Scientist: This site poses a mixed chemical problem: its helices put greasy side chains and small alanines beside a run of charged, mostly acidic residues. How does a nanobody satisfy both? The target is a MarR family transcriptional regulator from Methanogenium.

The target sequence is: MDVPLPSDLPPGALISIIYRSRNRILGEWASQAGIPVAVMSPLIYLAKHPGATQDEISRRMMIDKAAVARAIRQLEDGGYLTRIPDEANRRRYCISLTEAGIRLAEDAIAASDELDRTITTDVPQEAVPYLLPLLRSMAYTSSIVAKNRDIPGNDTDNTDTFN

The starting nanobody is: QVQLQESGGGLVQAGGSLRLSCAASGTDDIVNDMGWYRQAPGKEREFVAAISLLGITKYADSVKGRFTISRDNAKNTVYLQMNSLKPEDTAVYYCAVELRRRGSEETYDYWGQGTQVTVSS

Modelled complex:
């Protein structure tokens, strides 16, 4: 009864379908867990990178700064993280999860892992070992290209960097 | 220590309904998949239904349309609503859960003690 996807969808459309579908499913899980789905990526990042700053999360996960700030405030209000002023730069904070935050992140990781397993069920067996490396390569390249467009005056074709 | 509390079994007339439940407790581990298997006398244990952490369900062909699995993640409890019961559904029904250790990708299975379901003609 399910209609298959059109056979002529380009890679960008397929990426968008995967992204929206993942967010819908994780949104239902997050609602049951009492958190906004938007906090999941910052939460999981902090579980793996204790002491990260808001800037680091925004840069590494390609989430705009205002959205990261909202997610961090929501997690802090829920008792899931603490922030400590950076001794080297008192205008920024190093962020670490509380014990409750670590447990919530572990729950979120389990949900994310299950979803990723579910949506890859029909990937051909011979392709499975290449899936993660391919996705990592595309994620890396797209993030670099996006960041280079955001830097004003980033033009290296006339600059000698071997001085 | 993991504990599974199964309930809802019993004797019922053909065409009737029963609702099984199984609550997982005694552990800090994450309860991933939850499900039901059954074993009739002299037969091998067979899969009935399962539901993932995300609510994704699977059913054996023999129970599709008659049985419905659901879970309450806040209570770590799985339910099996069994409608239109047939004598062939008579078996011991076992709750099974897949657990994930915190801070790890390690998983392990834990089985309930079973509850008897008997469907009379």
């Amino acid at each position: 009864m399910d209609v298959p996807l059109p056979s002529d969808l380009p890679p960008g459309a397929l990426i968008s379908i995967i992204y929206r579908s993942r967010n819908r499913i994780l949104g239902e899980w997050a609602s049951q867990a009492g958190i906004p789905v938007a906090v999941m990526s910052p939460l999981i990042y902090l579980a793996k990178h204790p002491g990260a700053t808001q800037d680091e999360i925004s840069r590494r996960m390609m989430i705009d700064k205002a959205a990261v700030a909202r997610a961090i405030r929501q997690l802090e209000d829920g008792g899931y993280l603490t922030r400590i002023p950076d001794e080297a730069n008192r205008r920024r904070y190093c962020i670490s999860l509380t014990e409750a935050g670590i447990r919530l992140a572990e729950d979120a990781i389990a949900a994310s892992d299950e979803l990723d397993r579910t949506i890859t069920t029909d990937v051909p067996q011979e392709a499975v070992p290449y899936l993660l490396p391919l996705l990592r390569s595309m994620a890396y390249t797209s993030s670099i290209v996006a960041k280079n467009r955001d830097i004003p005056g980033n033009d290296t074709d006339n600059t000698d960097t071997f001085n | 220590q993991v504990q599974l509390q199964e309930s809802g079994g019993g004797l019922v007339q053909a065409g009737g309904s029963l609702r099984l439940s199984c609550a997982a407790s005694g552990t800090d581990d994450i309860v991933n998949d939850m499900g039901w298997y059954r074993q009739a006398p002299g037969k091998e244990r067979e899969f009935v239904a399962a539901i993932s952490l995300l609510g994704i369900t699977k059913y054996a062909d023999s129970v599709k349309g008659r049985f419905t699995i659901s879970r309450d993640n806040a209570k770590n409890t799985v339910y099996l609503q069994m409608n239109s019961l047939k004598p062939e559904d008579t078996a011991v029904y076992y709750c099974a859960v897949e657990l994930r250790r915190r801070g790890s990708e390690e998983t392990y299975d834990y089985w309930g003690q079973g509850t008897q379901v008997t469907v009379s003609s």

Colleague: We can compare substitutions against the running best, initially that nanobody. All structures and binding outcomes here are computed estimates, and none has been measured. Numbering is sequential along each chain, with no antibody scheme.

Scientist: What does lysine in place of the binder's Arg102, in CDR3, do?

Colleague: It is predicted to weaken binding sharply. Arginine forms salt bridges with the target's Glu106 and Asp107 and hydrogen-bonds to the backbone of its Arg103, despite their like charges. With lysine, no reliable pose emerges. Charge alone seems insufficient, perhaps because a compact amine cannot span the partners that a broad guanidinium group reaches.

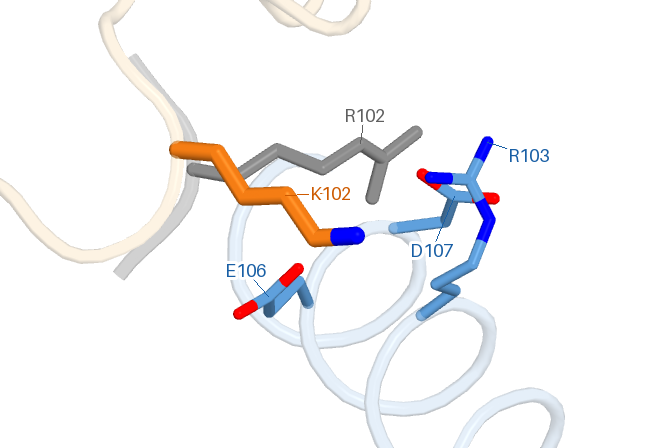
Lysine (orange) in place of Arg102 (gray), overlaid on the earlier pose, with target Arg103, Glu106 and Asp107 (blue). Dashes in these pictures mark polar contacts in a single prediction; only those that persist from model to model count as bonds in the text.

Scientist: And tyrosine in place of Arg100, in the same loop?

Colleague: Computed binding goes far down. The arginine lies against the target's Ala110 and pairs with its Asp113, whereas the tyrosine candidate has no dependable placement. A neutral ring cannot form that salt bridge, which plausibly explains the loss.

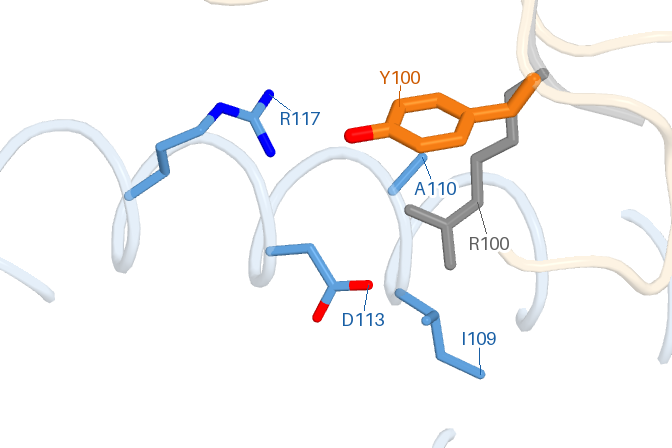
Tyrosine in place of Arg100, overlaid on the earlier pose, with target Ile109, Ala110, Asp113 and Arg117.

Scientist: In CDR2, how does tyrosine in place of Leu53 fare?

Colleague: It ranks about level, so we keep leucine. Tyrosine retains contact with the target's Ala110 and Ala111, reaches Trp29 and makes a backbone hydrogen bond to Glu114, which also gains bonds from neighboring binder residues. However, the binder's framework Asn73 loses its hydrogen bond to target Gln32, and binder Arg100 approaches the similarly charged target Arg117. Gains and losses may cancel.

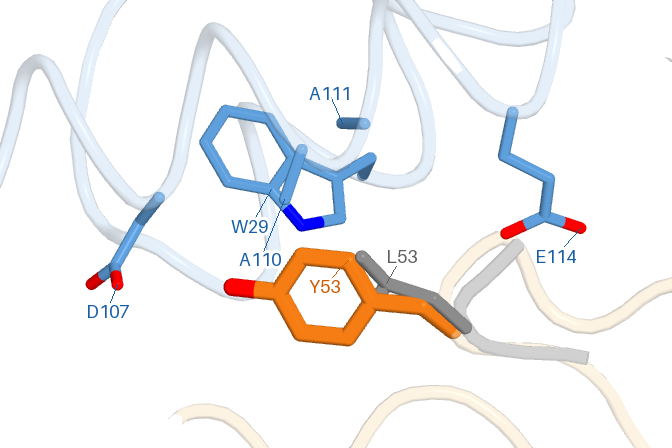
Tyrosine in place of Leu53, with target Trp29, Ala110, Ala111 and Glu114.

Scientist: What about tryptophan in place of Asp28, in CDR1?

Colleague: That is predicted to impair binding. Aspartate forms a salt bridge with the target's Arg103, while tryptophan only rests against it. An aromatic ring can suit an arginine, but here it seems a poor exchange for the opposite charge, even with a new hydrogen bond from binder Ser52 to target Glu114.

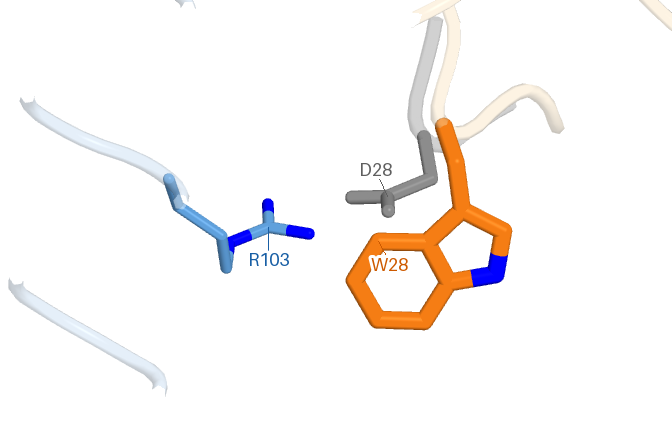
Tryptophan in place of Asp28, with target Arg103.

Scientist: Suppose CDR2 takes proline in place of Ser52 together with isoleucine in place of Leu54.

Colleague: The pair ranks far lower. Ser52 ordinarily touches the target's Glu114, and Leu54 nestles among its Ile25, Trp29, Ala111, Glu114 and Leu115. This candidate cannot be placed with confidence. Proline constrains the backbone and isoleucine moves the side chain's branch, but this result alone cannot apportion the blame.

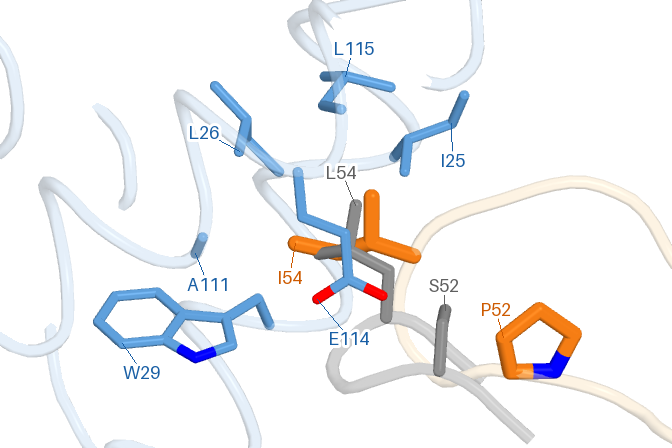
Proline in place of Ser52 and isoleucine in place of Leu54, with target Ile25, Trp29, Glu114 and Leu115.

Scientist: How about proline in place of Leu54, with serine in place of Gly103 in CDR3?

Colleague: Together they are predicted to be very harmful, leaving no convincing pose. Proline lacks leucine's reach into the target's hydrophobic patch and could bend the loop. Serine might disturb the backbone hydrogen bond from the binder's Gly103 to target Glu106. Either could contribute.

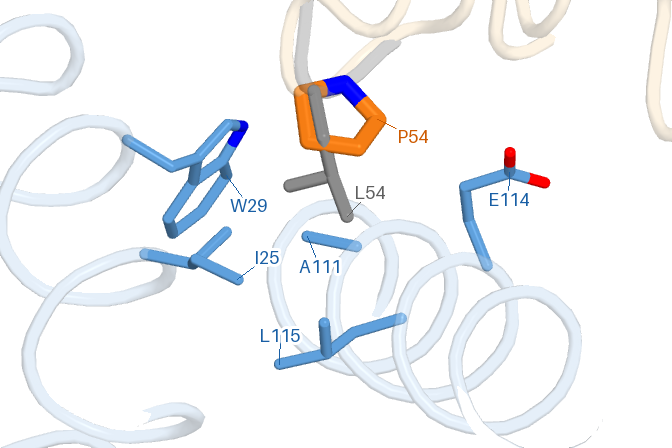
Proline in place of Leu54, overlaid on the earlier pose, with target Ile25, Trp29, Ala111 and Leu115.

Scientist: What happens with proline in place of Ile30, in CDR1?

Colleague: Computed binding drops steeply. Isoleucine covers the target's Ala110 and leans on Glu106, but with proline the binding arrangement becomes uncertain. An alanine leaves room on a helix for a projecting hydrophobic side chain. Proline probably fills that room poorly and may also reshape the loop.

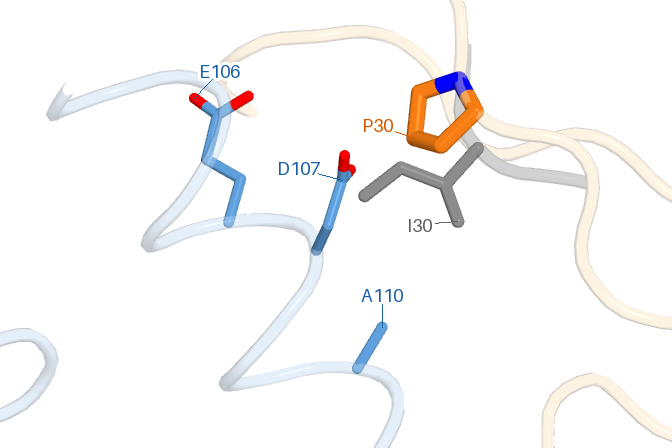
Proline in place of Ile30, with target Glu106, Asp107 and Ala110.

Scientist: And isoleucine in place of Leu54 by itself?

Colleague: It is predicted to be harmless, though no improvement, so leucine stays. Isoleucine keeps the hydrophobic contacts except target Trp29, which the binder's Leu53 picks up. CDR2 gains hydrogen bonds to target Glu114, while CDR3 loses its Arg100 salt bridge and Gly103 hydrogen bond. The patch seems to accept either isomer. That points to proline at 52, alone or in combination, as the trouble in their earlier pairing.

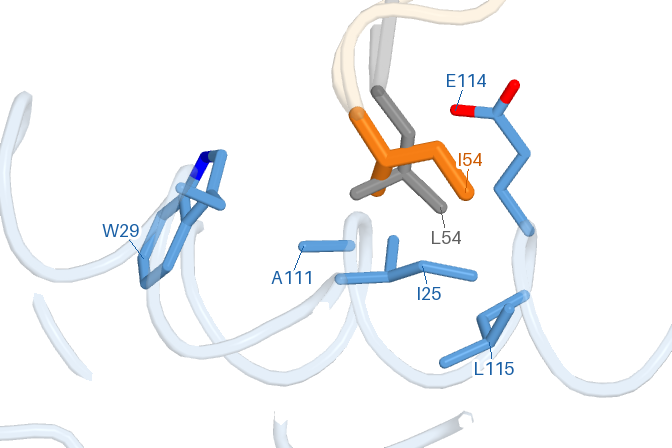
Isoleucine in place of Leu54, with target Ile25, Trp29, Ala111, Glu114 and Leu115.

Scientist: Back in CDR3, what comes of glycine in place of Arg102?

Colleague: That candidate ranks much lower, and no trustworthy pose is found. Glycine has no side chain to engage the target's Glu106 and Asp107 or the backbone of its Arg103. Extra flexibility in the loop may add to the cost.

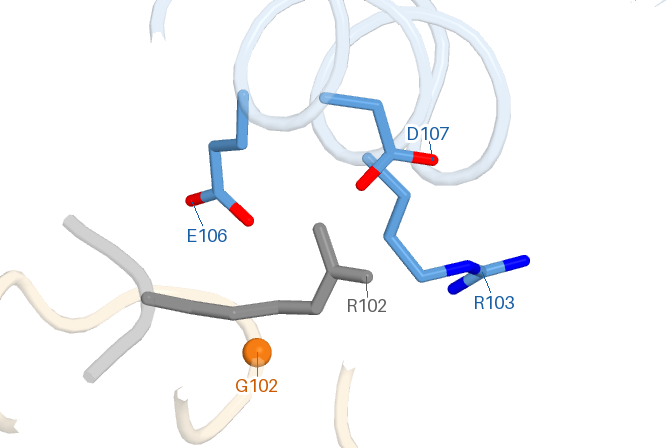
Glycine in place of Arg102, with target Arg103, Glu106 and Asp107.

Scientist: What if we put arginine in place of Asp28?

Colleague: Computed binding goes down. The salt bridge to the target's Arg103 disappears, and the new arginine only grazes target Glu99. Binder Ser52 gains a hydrogen bond to target Glu114, but binder Arg100 nears the positive target Arg117. Taken with tryptophan, this suggests that position 28 needs a negative charge, even though the site is acidic overall.

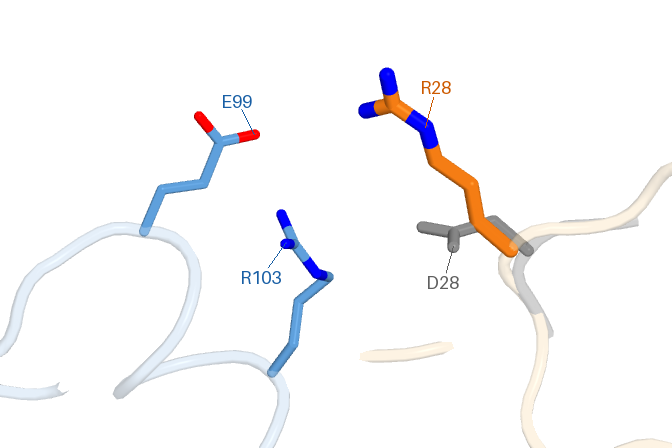
Arginine in place of Asp28, with target Glu99 and Arg103.

Scientist: Consider phenylalanine in place of Ile56 in CDR2, plus glutamate in place of Tyr108 in CDR3.

Colleague: Predicted binding is essentially unchanged, and neither is kept. Isoleucine touches the target's Thr118, and the larger ring extends to Ile25 and Leu115 as well. Yet binder Leu54 lets go of Ile25, so the ring may partly be taking over an existing contact, and the Asn73 hydrogen bond is lost. Binder position 108 has no persistent target contact with either residue.

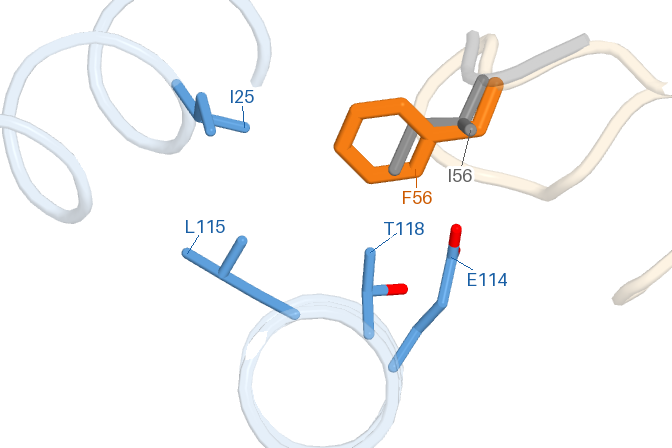
Phenylalanine in place of Ile56, with target Ile25, Leu115 and Thr118.

Scientist: How does valine in place of Ile30 compare?

Colleague: It is predicted to weaken binding. Where isoleucine sits against the target's Glu106 and Ala110, valine merely brushes them and Asp107. The two share their branching and greasy character, so the missing carbon probably matters for reaching the helix.

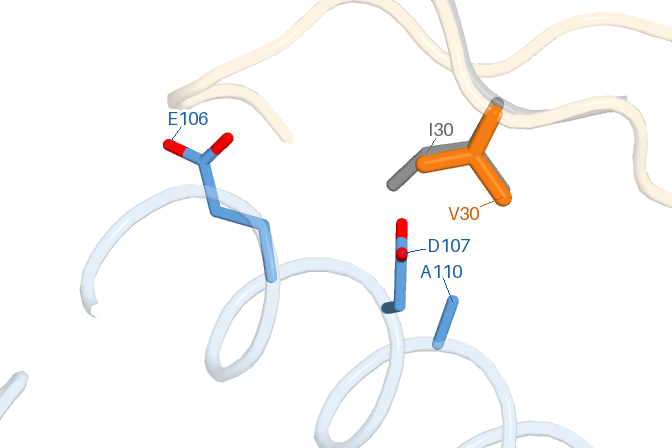
Valine in place of Ile30, with target Glu106, Asp107 and Ala110.

Scientist: Nearby in CDR1, what about methionine in place of Asn32?

Colleague: Computed binding goes up, and this becomes the running best. Asparagine hardly reaches the target's Ala110, whereas methionine settles against it. A longer, nonpolar side chain is likely a better partner for that methyl group than an amide is. Binder Leu53 also gains packing against target Trp29, and binder Arg102 against target Arg103.

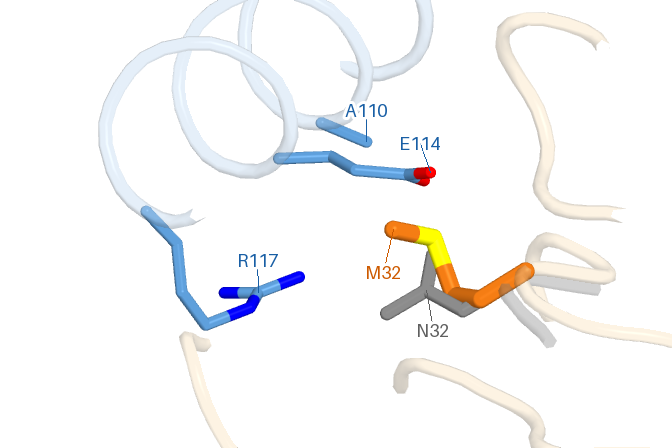
Methionine in place of Asn32, with target Ala110, Glu114 and Arg117.

Scientist: On that background, what do histidine in place of Ser52 and lysine in place of Leu53 do?

Colleague: They are predicted to impair binding severely. In the running best, Ser52 just skims the target's Glu114, and Leu53 lies against Trp29, Ala110 and Ala111. The candidate finds no well-defined position. Histidine may crowd the loop, or lysine may bring charge onto a nonpolar surface, but the effects cannot be separated.

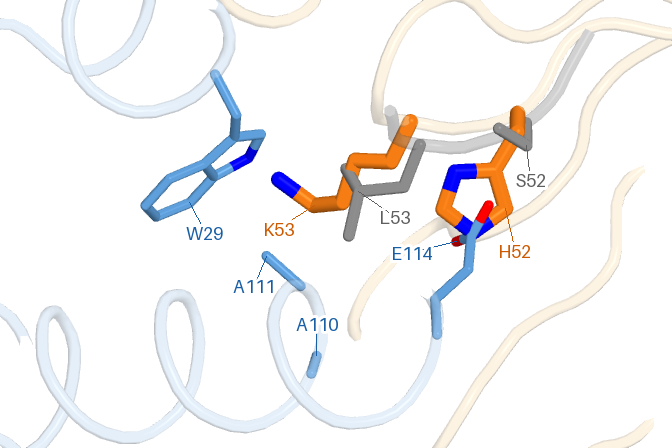
Histidine in place of Ser52 and lysine in place of Leu53, overlaid on the earlier pose, with target Trp29, Ala110 and Glu114.

Scientist: And valine in place of Asp33 in CDR1, alongside serine in place of Gly103?

Colleague: This candidate ranks higher, so both join Met32 in the running best. Aspartate sits close to the target's negative Glu114, while neutral valine only lightly touches Glu114 and Arg117. Binder position 103 goes from marginal contact with target Glu106 to nothing steady. The binder's Glu98 gains a salt bridge with target Arg117, though it too nears Glu114, and the packing that Leu53 and Arg102 recently gained is lost.

Relief of repulsion is plausible, but neither substitution is isolated. Serine is tolerated here, which casts suspicion on proline at 54 in their earlier pairing.

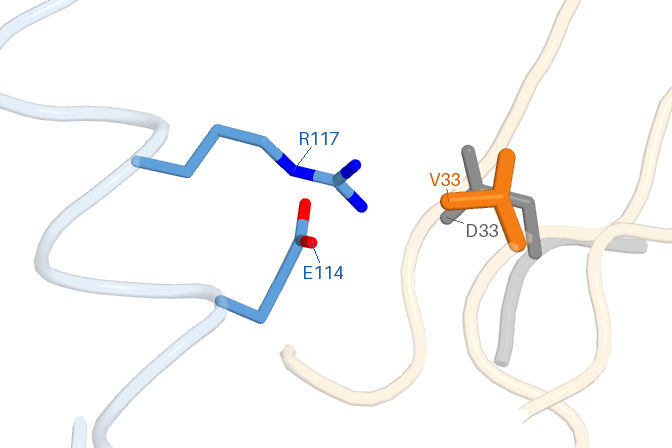
Valine in place of Asp33, with target Glu114 and Arg117.

Scientist: What follows from aspartate in place of Leu54?

Colleague: Computed binding falls a long way, with no credible pose. Leucine's surroundings include the target's Ile25, Trp29 and Leu115 as well as Glu114. Aspartate would presumably have to shed water in a greasy patch while sitting beside another negative charge.

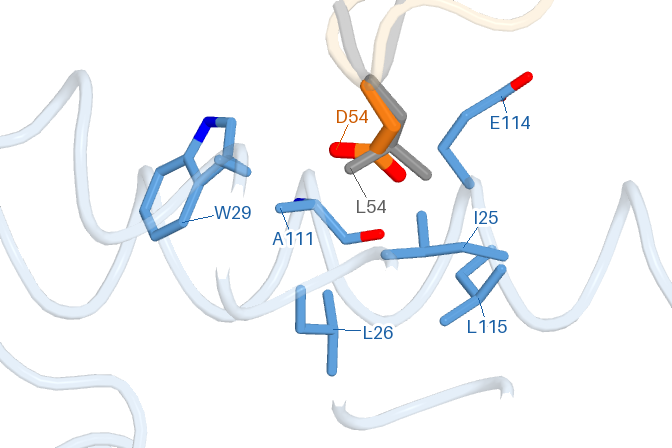
Aspartate in place of Leu54, overlaid on the earlier pose, with target Ile25, Trp29, Glu114 and Leu115.

Scientist: And methionine in place of Leu53?

Colleague: It is predicted to strengthen binding and is carried into the running best. Leucine by now rests only on the target's Ala111, whereas methionine spreads across Trp29, Ala110, Ala111 and Glu114. Binder Glu105 also no longer sits near the negative target Asp113. The flexible chain may follow this surface well. Tyrosine made similar contacts without a predicted gain, albeit on an earlier background, so reach alone is probably not the explanation.

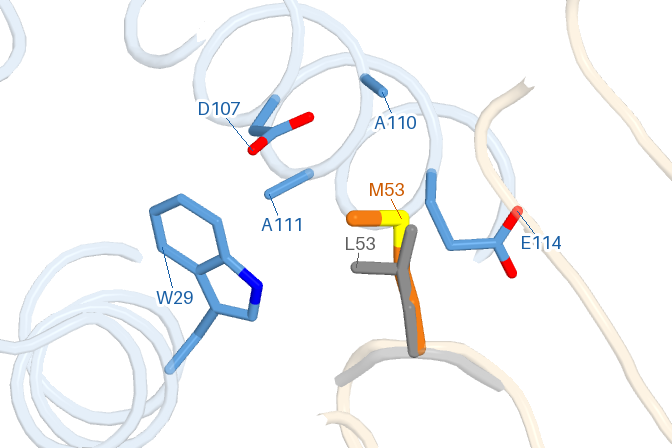
Methionine in place of Leu53, with target Trp29, Ala110, Ala111 and Glu114.

Scientist: What about tyrosine in place of Arg102?

Colleague: It ranks lower, so arginine stays. The ring lies against the target's Arg103 and Glu106, but the salt bridges and the hydrogen bond to the target backbone are gone. Its flat bulk may preserve a pose that lysine and glycine do not, although those come from an earlier background. Arginine appears to supply both shape and charge.

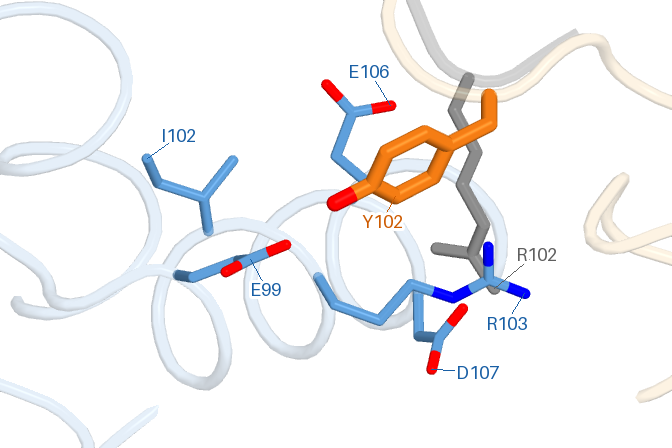
Tyrosine in place of Arg102, with target Arg103, Glu106 and Asp107.

Scientist: Which design comes out best overall?

Colleague: The one with methionine in place of Asn32, valine in place of Asp33, methionine in place of Leu53 and serine in place of Gly103. It ranks far higher than the start, and its interface is predicted with confidence.

Its sequence is: QVQLQESGGGLVQAGGSLRLSCAASGTDDIVMVMGWYRQAPGKEREFVAAISMLGITKYADSVKGRFTISRDNAKNTVYLQMNSLKPEDTAVYYCAVELRRRSSEETYDYWGQGTQVTVSS

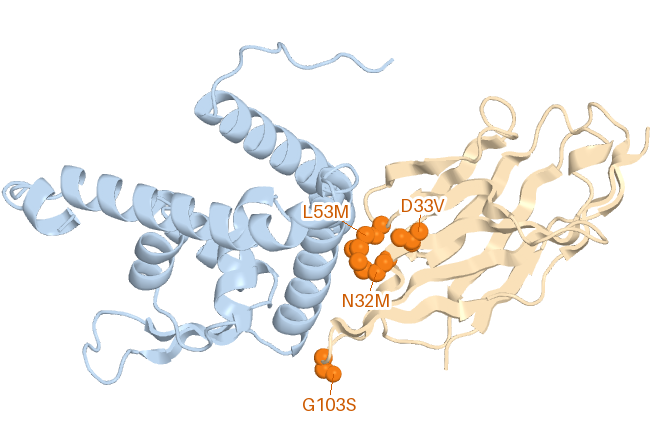
The whole final complex, with the target pale blue, the binder pale orange and the side chains that differ from the start as orange spheres.

Scientist: So what does this target want from a binder?

Colleague: The predictions favor a hydrophobic center with matched charges around it. Binder position 54 needs leucine or isoleucine for the patch around target Ile25 and Leu115. The binder's Ile30, Met32 and Met53 cover target Ala110, with Met53 extending to Trp29 and Ala111, and long nonpolar side chains seem to suit that surface.

Among the charges, the predictions favor binder Arg102 against target Glu106 and Asp107, binder Arg100 against target Asp113, and binder Asp28 against target Arg103. Neutral valine at binder position 33, near target Glu114, is favored too, though only seen together with Ser103.

They argue against replacing those charged residues, even arginine 102 with lysine, against shortening Ile30, and against an acid at 54. Proline is disfavored at 30 and suspect at 52 and 54, and larger rings at 53 or 56 add contact without a clear predicted benefit.